# Substitutions in a minibinder against a Pluralibacter gergoviae fimbrial protein

The target is the fimbrial-type adhesion domain-containing protein from Pluralibacter gergoviae.

Target sequence: MKGITQKSTIALLVMAGLGLSHSAFALDRSINIIGKVVASECVTDVVGNNGNTVNLGTVQGADLLKAGSDANETAFSIKFSDCPATTKGYKATFSGDTDPVDNMLFKNSTDAGSAQNVQVVVTNTDAGGDNVLKNGGTYVAPNSLSGGGVLNLKAKAHSREGNATPGNINSTVLLTVEFTG

Starting binder sequence: GLRLAIANIREGNRQYFIIGIVNDDDDDEVEERFEKMGAKLVEAGKVTKEKFEEAVKKALEKLQ

Co-folded model of the target and the binder:
């Protein structure tokens, strides 16, 4: 069984409600309008080296032969636009399944056909230099997103052990962005 | 070659991006990996299952 076999999403079976009677106001004639203004989210887009996709290319085995080697580092970004004027900034947190030895390395799939001795590294470049984002690592944006912002990232293949084997690379990383303001 | 697949889910003041680094011809594995990550978010109450499923569908459409 593949994919998500959804439970029936209960369509809003809100039957047209009952009209409550127009009772007289017995006490207070004021109408209280209570609301809460919350920071709404920015519009976000992924910006890659190929439109809104990111192509890292083909990893060559020779590039991942030596322990500690890297291959196919590729820049991409997440653009924030149409942010509310009250938006102060954001906190970005990275997480995922990591290499058992090094939590700065996100692990590759162990499914059949997967490359062995391969990991993925994600870096942030907004704080000067290349900052590897380990599992649970964070980046806190400046206190001004009026008009938008950009989170600049890079992804690459890495071999902690060296001697990477041929096969597929499939790794997933969760990025959580929490807007502040 | 190797690509990024990205699913984006908006919930209140948070956005979640599931970022997969995957081979071009591996759409089924991308979906499976995204489902595993999304299930963690749904179990933690961070996103609804419906919003997660929609985000994955959109991400897979962009890979085409």
């Amino acid at each position: 069984m593949k994919g998500i076999t959804q439970k029936s999403t209960i369509a809003l079976l809100v039957m047209a409600g009952l009209g409550l009677s127009h009772s007289a106001f017995a006490l207070d004639r004021s109408i209280n309008i209570i609301g809460k203004v919350v920071a709404s989210e920015c519009v976000t887009d992924v910006v890659g080296n190929n439109g809104n996709t990111v192509n890292l290319g083909t990893v060559q085995g020779a590039d991942l032969l030596k322990a500690g080697s890297d291959a196919n580092e590729t820049a991409f970004s997440i653009k924030f636009s149409d942010c509310p004027a009250t938006t102060k900034g954001y906190k970005a947190t990275f997480s995922g399944d990591t290499d058992p030895v090094d939590n700065m390395l996100f692990k590759n799939s162990t499914d059949a056909g997967s490359a062995q001795n391969v990991q993925v590294v994600v870096t942030n470049t907004d704080a000067g230099g290349d900052n590897v984002l380990k599992n649970g690592g964070t980046y806190v944006a400046p206190n001004s997103l009026s008009g938008g912002g950009v989170l600049n990232l890079k992804a690459k293949a890495h071999s902690r052990e060296g001697n990477a084997t041929p096969g597929n690379i499939n790794s997933t990383v969760l990025l959580t962005v929490e807007f502040t303001g | 070659g190797l690509r990024l697949a990205i699913a984006n889910i908006r919930e209140g003041n948070r956005q979640y991006f599931i970022i997969g680094i995957v081979n071009d011809d591996d759409d089924d594995e991308v979906e499976e990996r995204f489902e595993k990550m999304g299930a963690k978010l749904v179990e933690a109450g961070k996103v609804t299952k419906e919003k997660f499923e929609e985000a994955v569908k959109k991400a897979l459409e962009k890979l085409q």

All structures and binding effects described here come from predictions rather than measurements.

## Design 1: K49->I

If the binder is given K49->I, it is predicted to bind the target worse. K49 sits in the binder's second helix and makes no lasting contact with the target. The variant cannot be placed reliably on the target, and the contacts don't explain why.

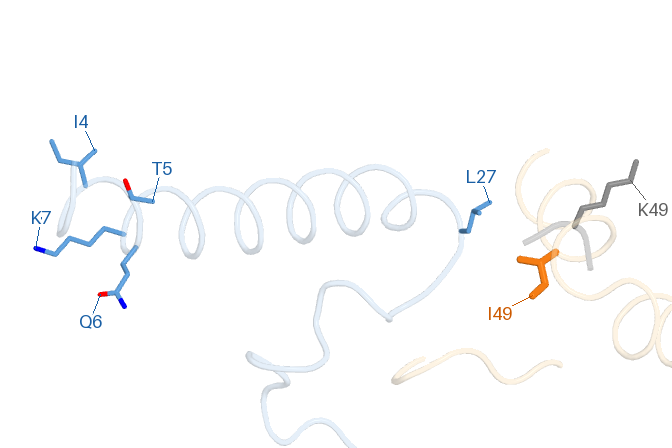
K49->I with the old side chain in gray, the new one in orange, and target residues I4, T5, Q6, K7 and L27 in blue. Only one of the repeated predictions is pictured each time, with dashes for its possible hydrogen bonds; some don't hold up in repeat predictions, and the text doesn't count them.

## Design 2: L4->F

The predicted effect of L4->F on binding is strongly unfavorable. In the binder's first strand, L4 forms a backbone hydrogen bond with target V54 and nestles against target V54, L56 and F76. Phenylalanine gives no dependable complex, which suggests that its rigid ring fits this hydrophobic site poorly.

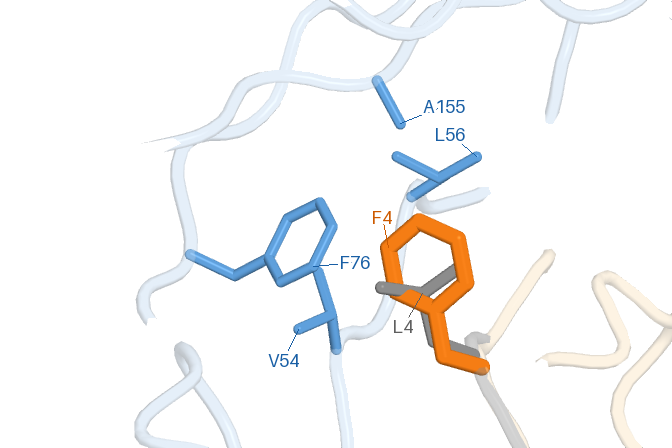
L4->F beside target V54, L56, F76 and A155.

## Design 3: R33->F

The R33->F variant is expected to bind the target worse. R33, in the binder's first helix, rests against target N170, while the variant has no trustworthy binding mode. An aromatic ring may be a poor partner for that polar amide.

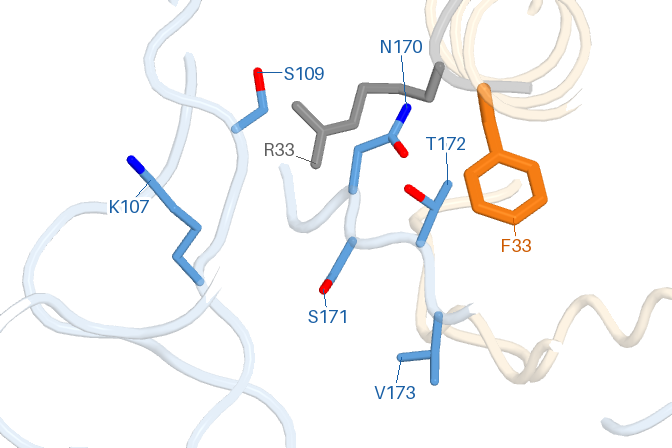
R33->F, overlaid on the parent's pose, near target N170, S171 and T172.

## Design 4: D24->E and R33->N

Given D24->E and R33->N together, the binder is predicted to bind better. Binder loop position 24 has no stable target contact before or after. Where R33 only leaned on target N170, N33 hydrogen-bonds to it, as an amide that both donates and accepts is well suited to do. Elsewhere, binder Q15 loses its hydrogen bond to target T44, and binder N23 loses one to the target I169 backbone.

The new bond is a plausible source of the gain, but neither substitution is tested alone. Both are carried forward in the new parent sequence.

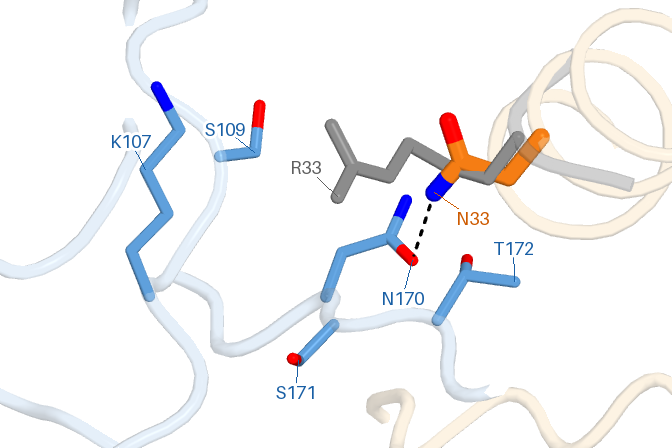
R33->N beside target S109, N170, S171 and T172.

## Design 5: F17->L

For F17->L, the computed effect on binding is very unfavorable. F17, in the binder's second strand, pairs backbones with target L175 and lays its ring against target T44, I78, L175 and V177. With leucine, no convincing complex emerges. It is still hydrophobic, but presumably too small to fill this broad site.

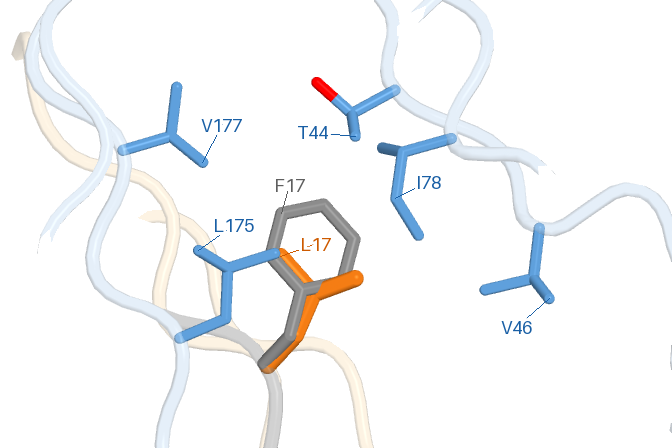
F17->L among target T44, V46, I78, L175 and V177.

## Design 6: L4->I

The L4->I variant is predicted to bind worse than the parent sequence. Isoleucine keeps the backbone bond to target V54 and still touches target V54, L56 and F76, and binder N23 even regains its bond to the target I169 backbone. These contacts don't account for the loss, though branching closer to the backbone may spoil the fit.

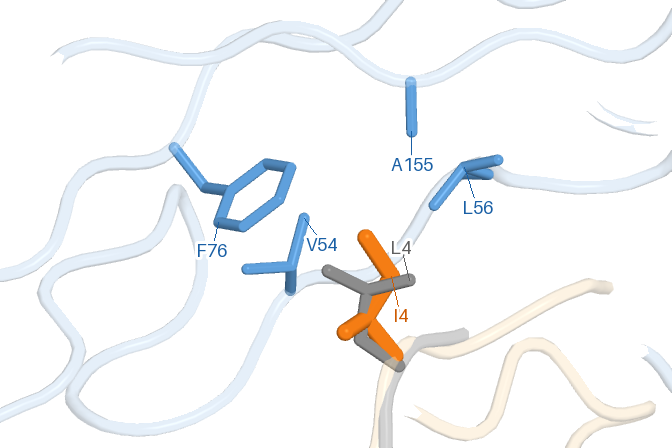
L4->I beside target V54, L56, F76 and A155.

## Design 7: F17->L and I19->L

If the binder gets both F17->L and I19->L, it is expected to bind far worse. I19 follows F17 on the same face of the second strand, meeting target V173 through both backbone and side chain. The variant's placement is uncertain. Since F17->L alone is similarly damaging, this says little about position 19, beyond leucine there offering no rescue.

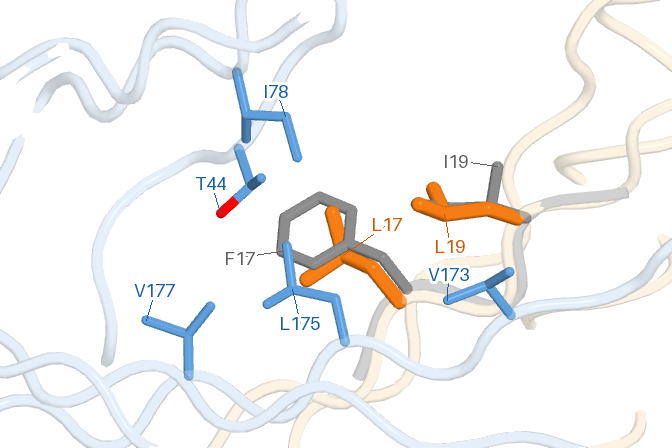
F17->L and I19->L with target T44, I78, V173, L175 and V177.

## Design 8: L4->W

The modelled effect of L4->W on binding is strongly unfavorable. Leucine's contacts with target V54, L56 and F76 give way to a complex too uncertain to interpret. As with phenylalanine, the likely trouble is a bulky ring in a site that suits leucine's shape.

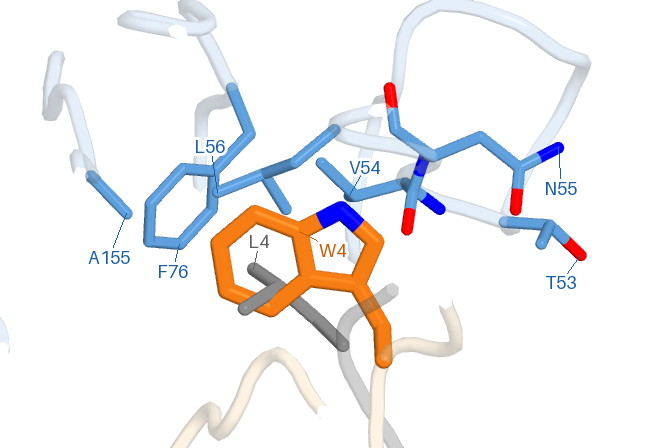
L4->W, overlaid on the parent's pose, near target V54, L56 and F76.

## Design 9: F17->L and K49->E

The variant with F17->L and K49->E is predicted to bind far worse. It removes the ring that meets target T44, I78, L175 and V177, and reverses a charge at a helix position with no steady target partner. No reliable bound arrangement results, and F17->L is enough to explain that.

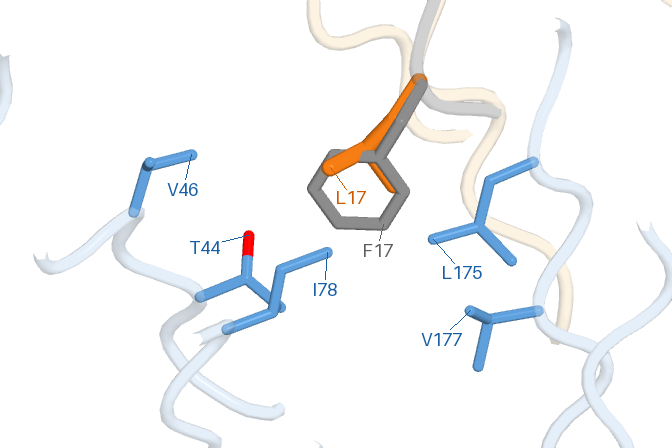
F17->L, overlaid on the parent's pose, near target T44, I78, L175 and V177.

## Design 10: I19->L and E32->R

With I19->L and E32->R, the binder is expected to bind worse. L19 retains both backbone pairing and side-chain contact with target V173. In the first helix, E32->R removes a negative charge close to target D111, but the arginine finds no lasting partner. Binder Q15 regains its hydrogen bond to target T44, while binder L4 loses touch with target L56. That lost packing may matter, but neither substitution can be singled out.

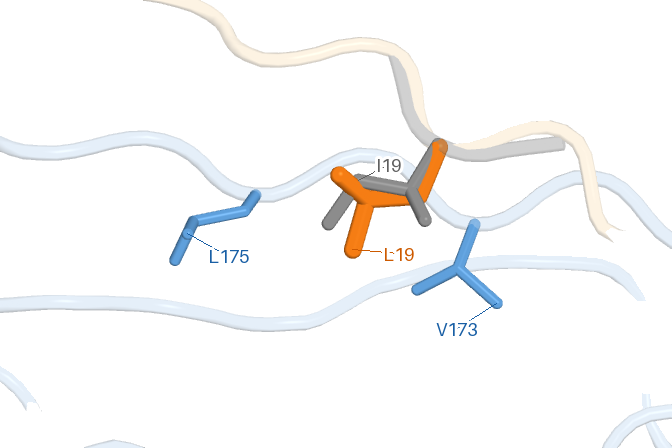
I19->L beside target V173 and L175.

## Design 11: R10->N

The expected effect of R10->N on binding is roughly neutral. In the parent sequence, first-strand R10 hydrogen-bonds to target S40 and lies against target S40, E41 and F179. The shorter asparagine contacts only E41, with a hydrogen bond. Meanwhile binder Q15 gains bonds to target T44 and the C42 backbone, plus contact with target F179, which may offset the losses. The substitution is not kept.

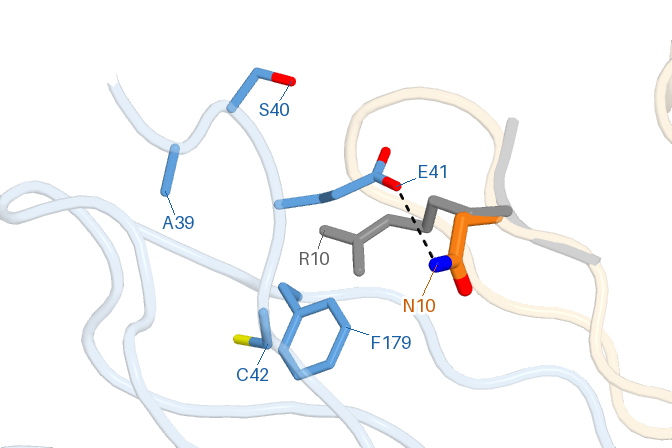
R10->N near target S40, E41, C42 and F179.

## Design 12: L4->M and Q15->W

The variant carrying L4->M and Q15->W is predicted to bind worse. Methionine keeps leucine's partners. In the second strand, W15 preserves the backbone bond to target V177 and adds contact with target T44 and F179. Binder N23 recovers its bond to the target I169 backbone, but binder R10 and I21 lose their packing against target F179 and S171, respectively. Tryptophan may be crowding out R10, although either substitution could be responsible for the result.

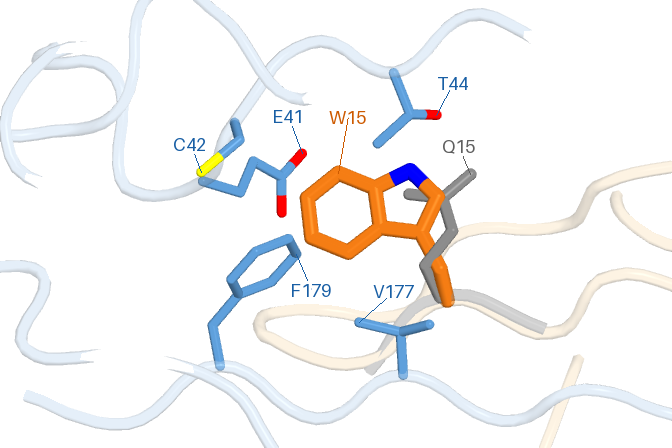
Q15->W among target E41, C42, T44, V177 and F179.

## Design 13: L4->Y and F17->R

Give the binder L4->Y and F17->R, and its predicted binding is far worse. Both original residues occupy largely hydrophobic sites, and the variant has no credible placement. Tyrosine is another ring aimed at target V54, L56 and F76, while arginine would bring a charge among target I78, L175 and V177. Either could be costly.

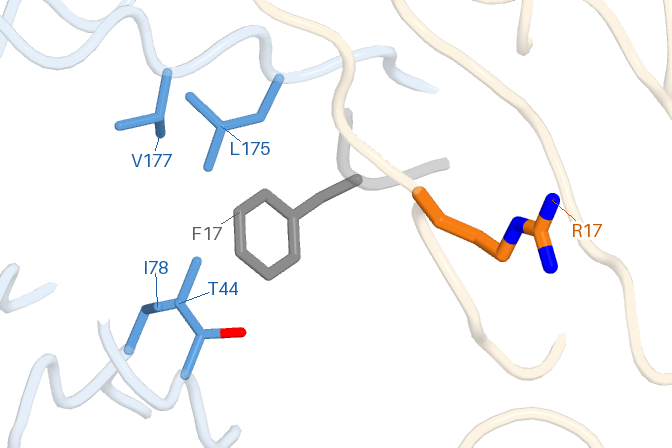
F17->R, overlaid on the parent's pose, near target T44, I78, L175 and V177.

## Design 14: R10->P

The predicted effect of R10->P on binding is favorable. Proline gives up arginine's contacts with target S40 and F179 and simply rests against target E41. Binder N8 and Q15 gain hydrogen bonds to target T44, Q15 also bonds to the target C42 backbone, and binder E32 no longer sits near the like-charged target D111.

Q15 gains the same bonds with R10->N for no net benefit, so the difference may lie in proline's restricted backbone, the N8 bond or the eased repulsion. R10->P joins the parent sequence.

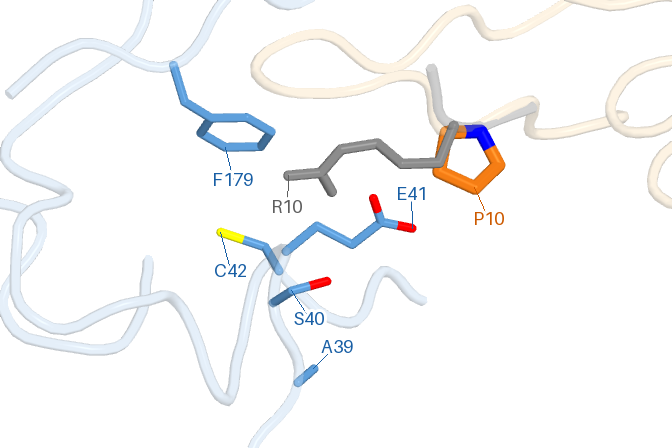
R10->P near target S40, E41, C42 and F179.

## Design 15: N8->K

The N8->K variant is expected to bind the target better. First-strand N8 already hydrogen-bonds to target T44. Lysine keeps such a bond and adds one to the T44 backbone, plausibly because its long, flexible side chain can reach the carbonyl. The gain comes even though binder N23 loses its packing against target N168 and its backbone pairing with target I169. The substitution is kept.

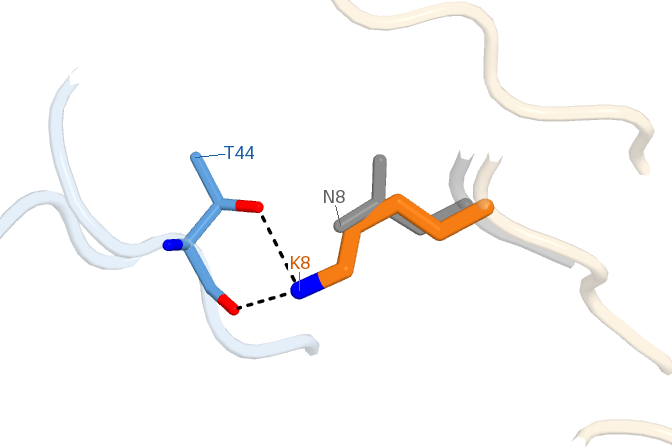
N8->K beside target T44.

## The resulting binder

The best design overall combines N8->K, R10->P, D24->E and R33->N. It is predicted to bind far better than the starting sequence, with a confidently modelled interface.

Final sequence: GLRLAIAKIPEGNRQYFIIGIVNEDDDDEVEENFEKMGAKLVEAGKVTKEKFEEAVKKALEKLQ

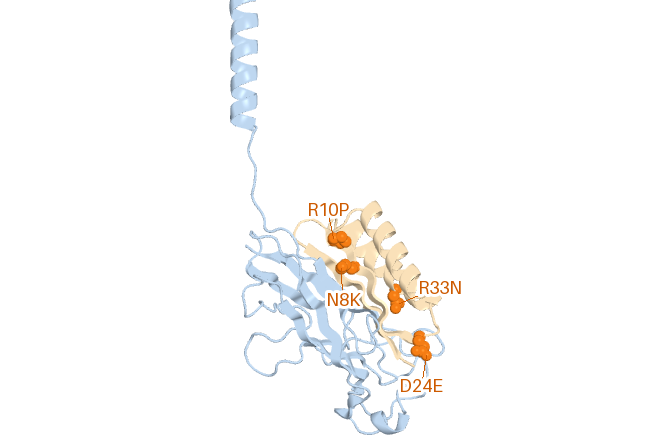
The whole final complex, with the target in pale blue, the binder in pale orange and the side chains changed from the start as orange spheres.

## What this target wants from a binder

The predictions favor two binder strands that pair with the target's backbone and present well-fitted hydrophobic side chains. The clearest preferences are leucine at binder position 4, against target V54, L56 and F76, and phenylalanine at 17, against target T44, I78, L175 and V177. Binder L2, I6, Y16, I19, I21, M37 and L41 extend the packing, and binder R14 forms a salt bridge with target E178, though none of these is varied alone.

Around that core, the predictions favor lysine at binder position 8 to bond with target T44, proline at 10, and retaining Q15 near target C42 and T44. Asparagine at 33, favored together with E24, ends up hydrogen-bonded to target N170 and T172.

They argue against aromatic residues or isoleucine at binder position 4, leucine at 17, phenylalanine at 33 and isoleucine at 49. A charge at 17 also looks risky, although it appears only alongside another substitution.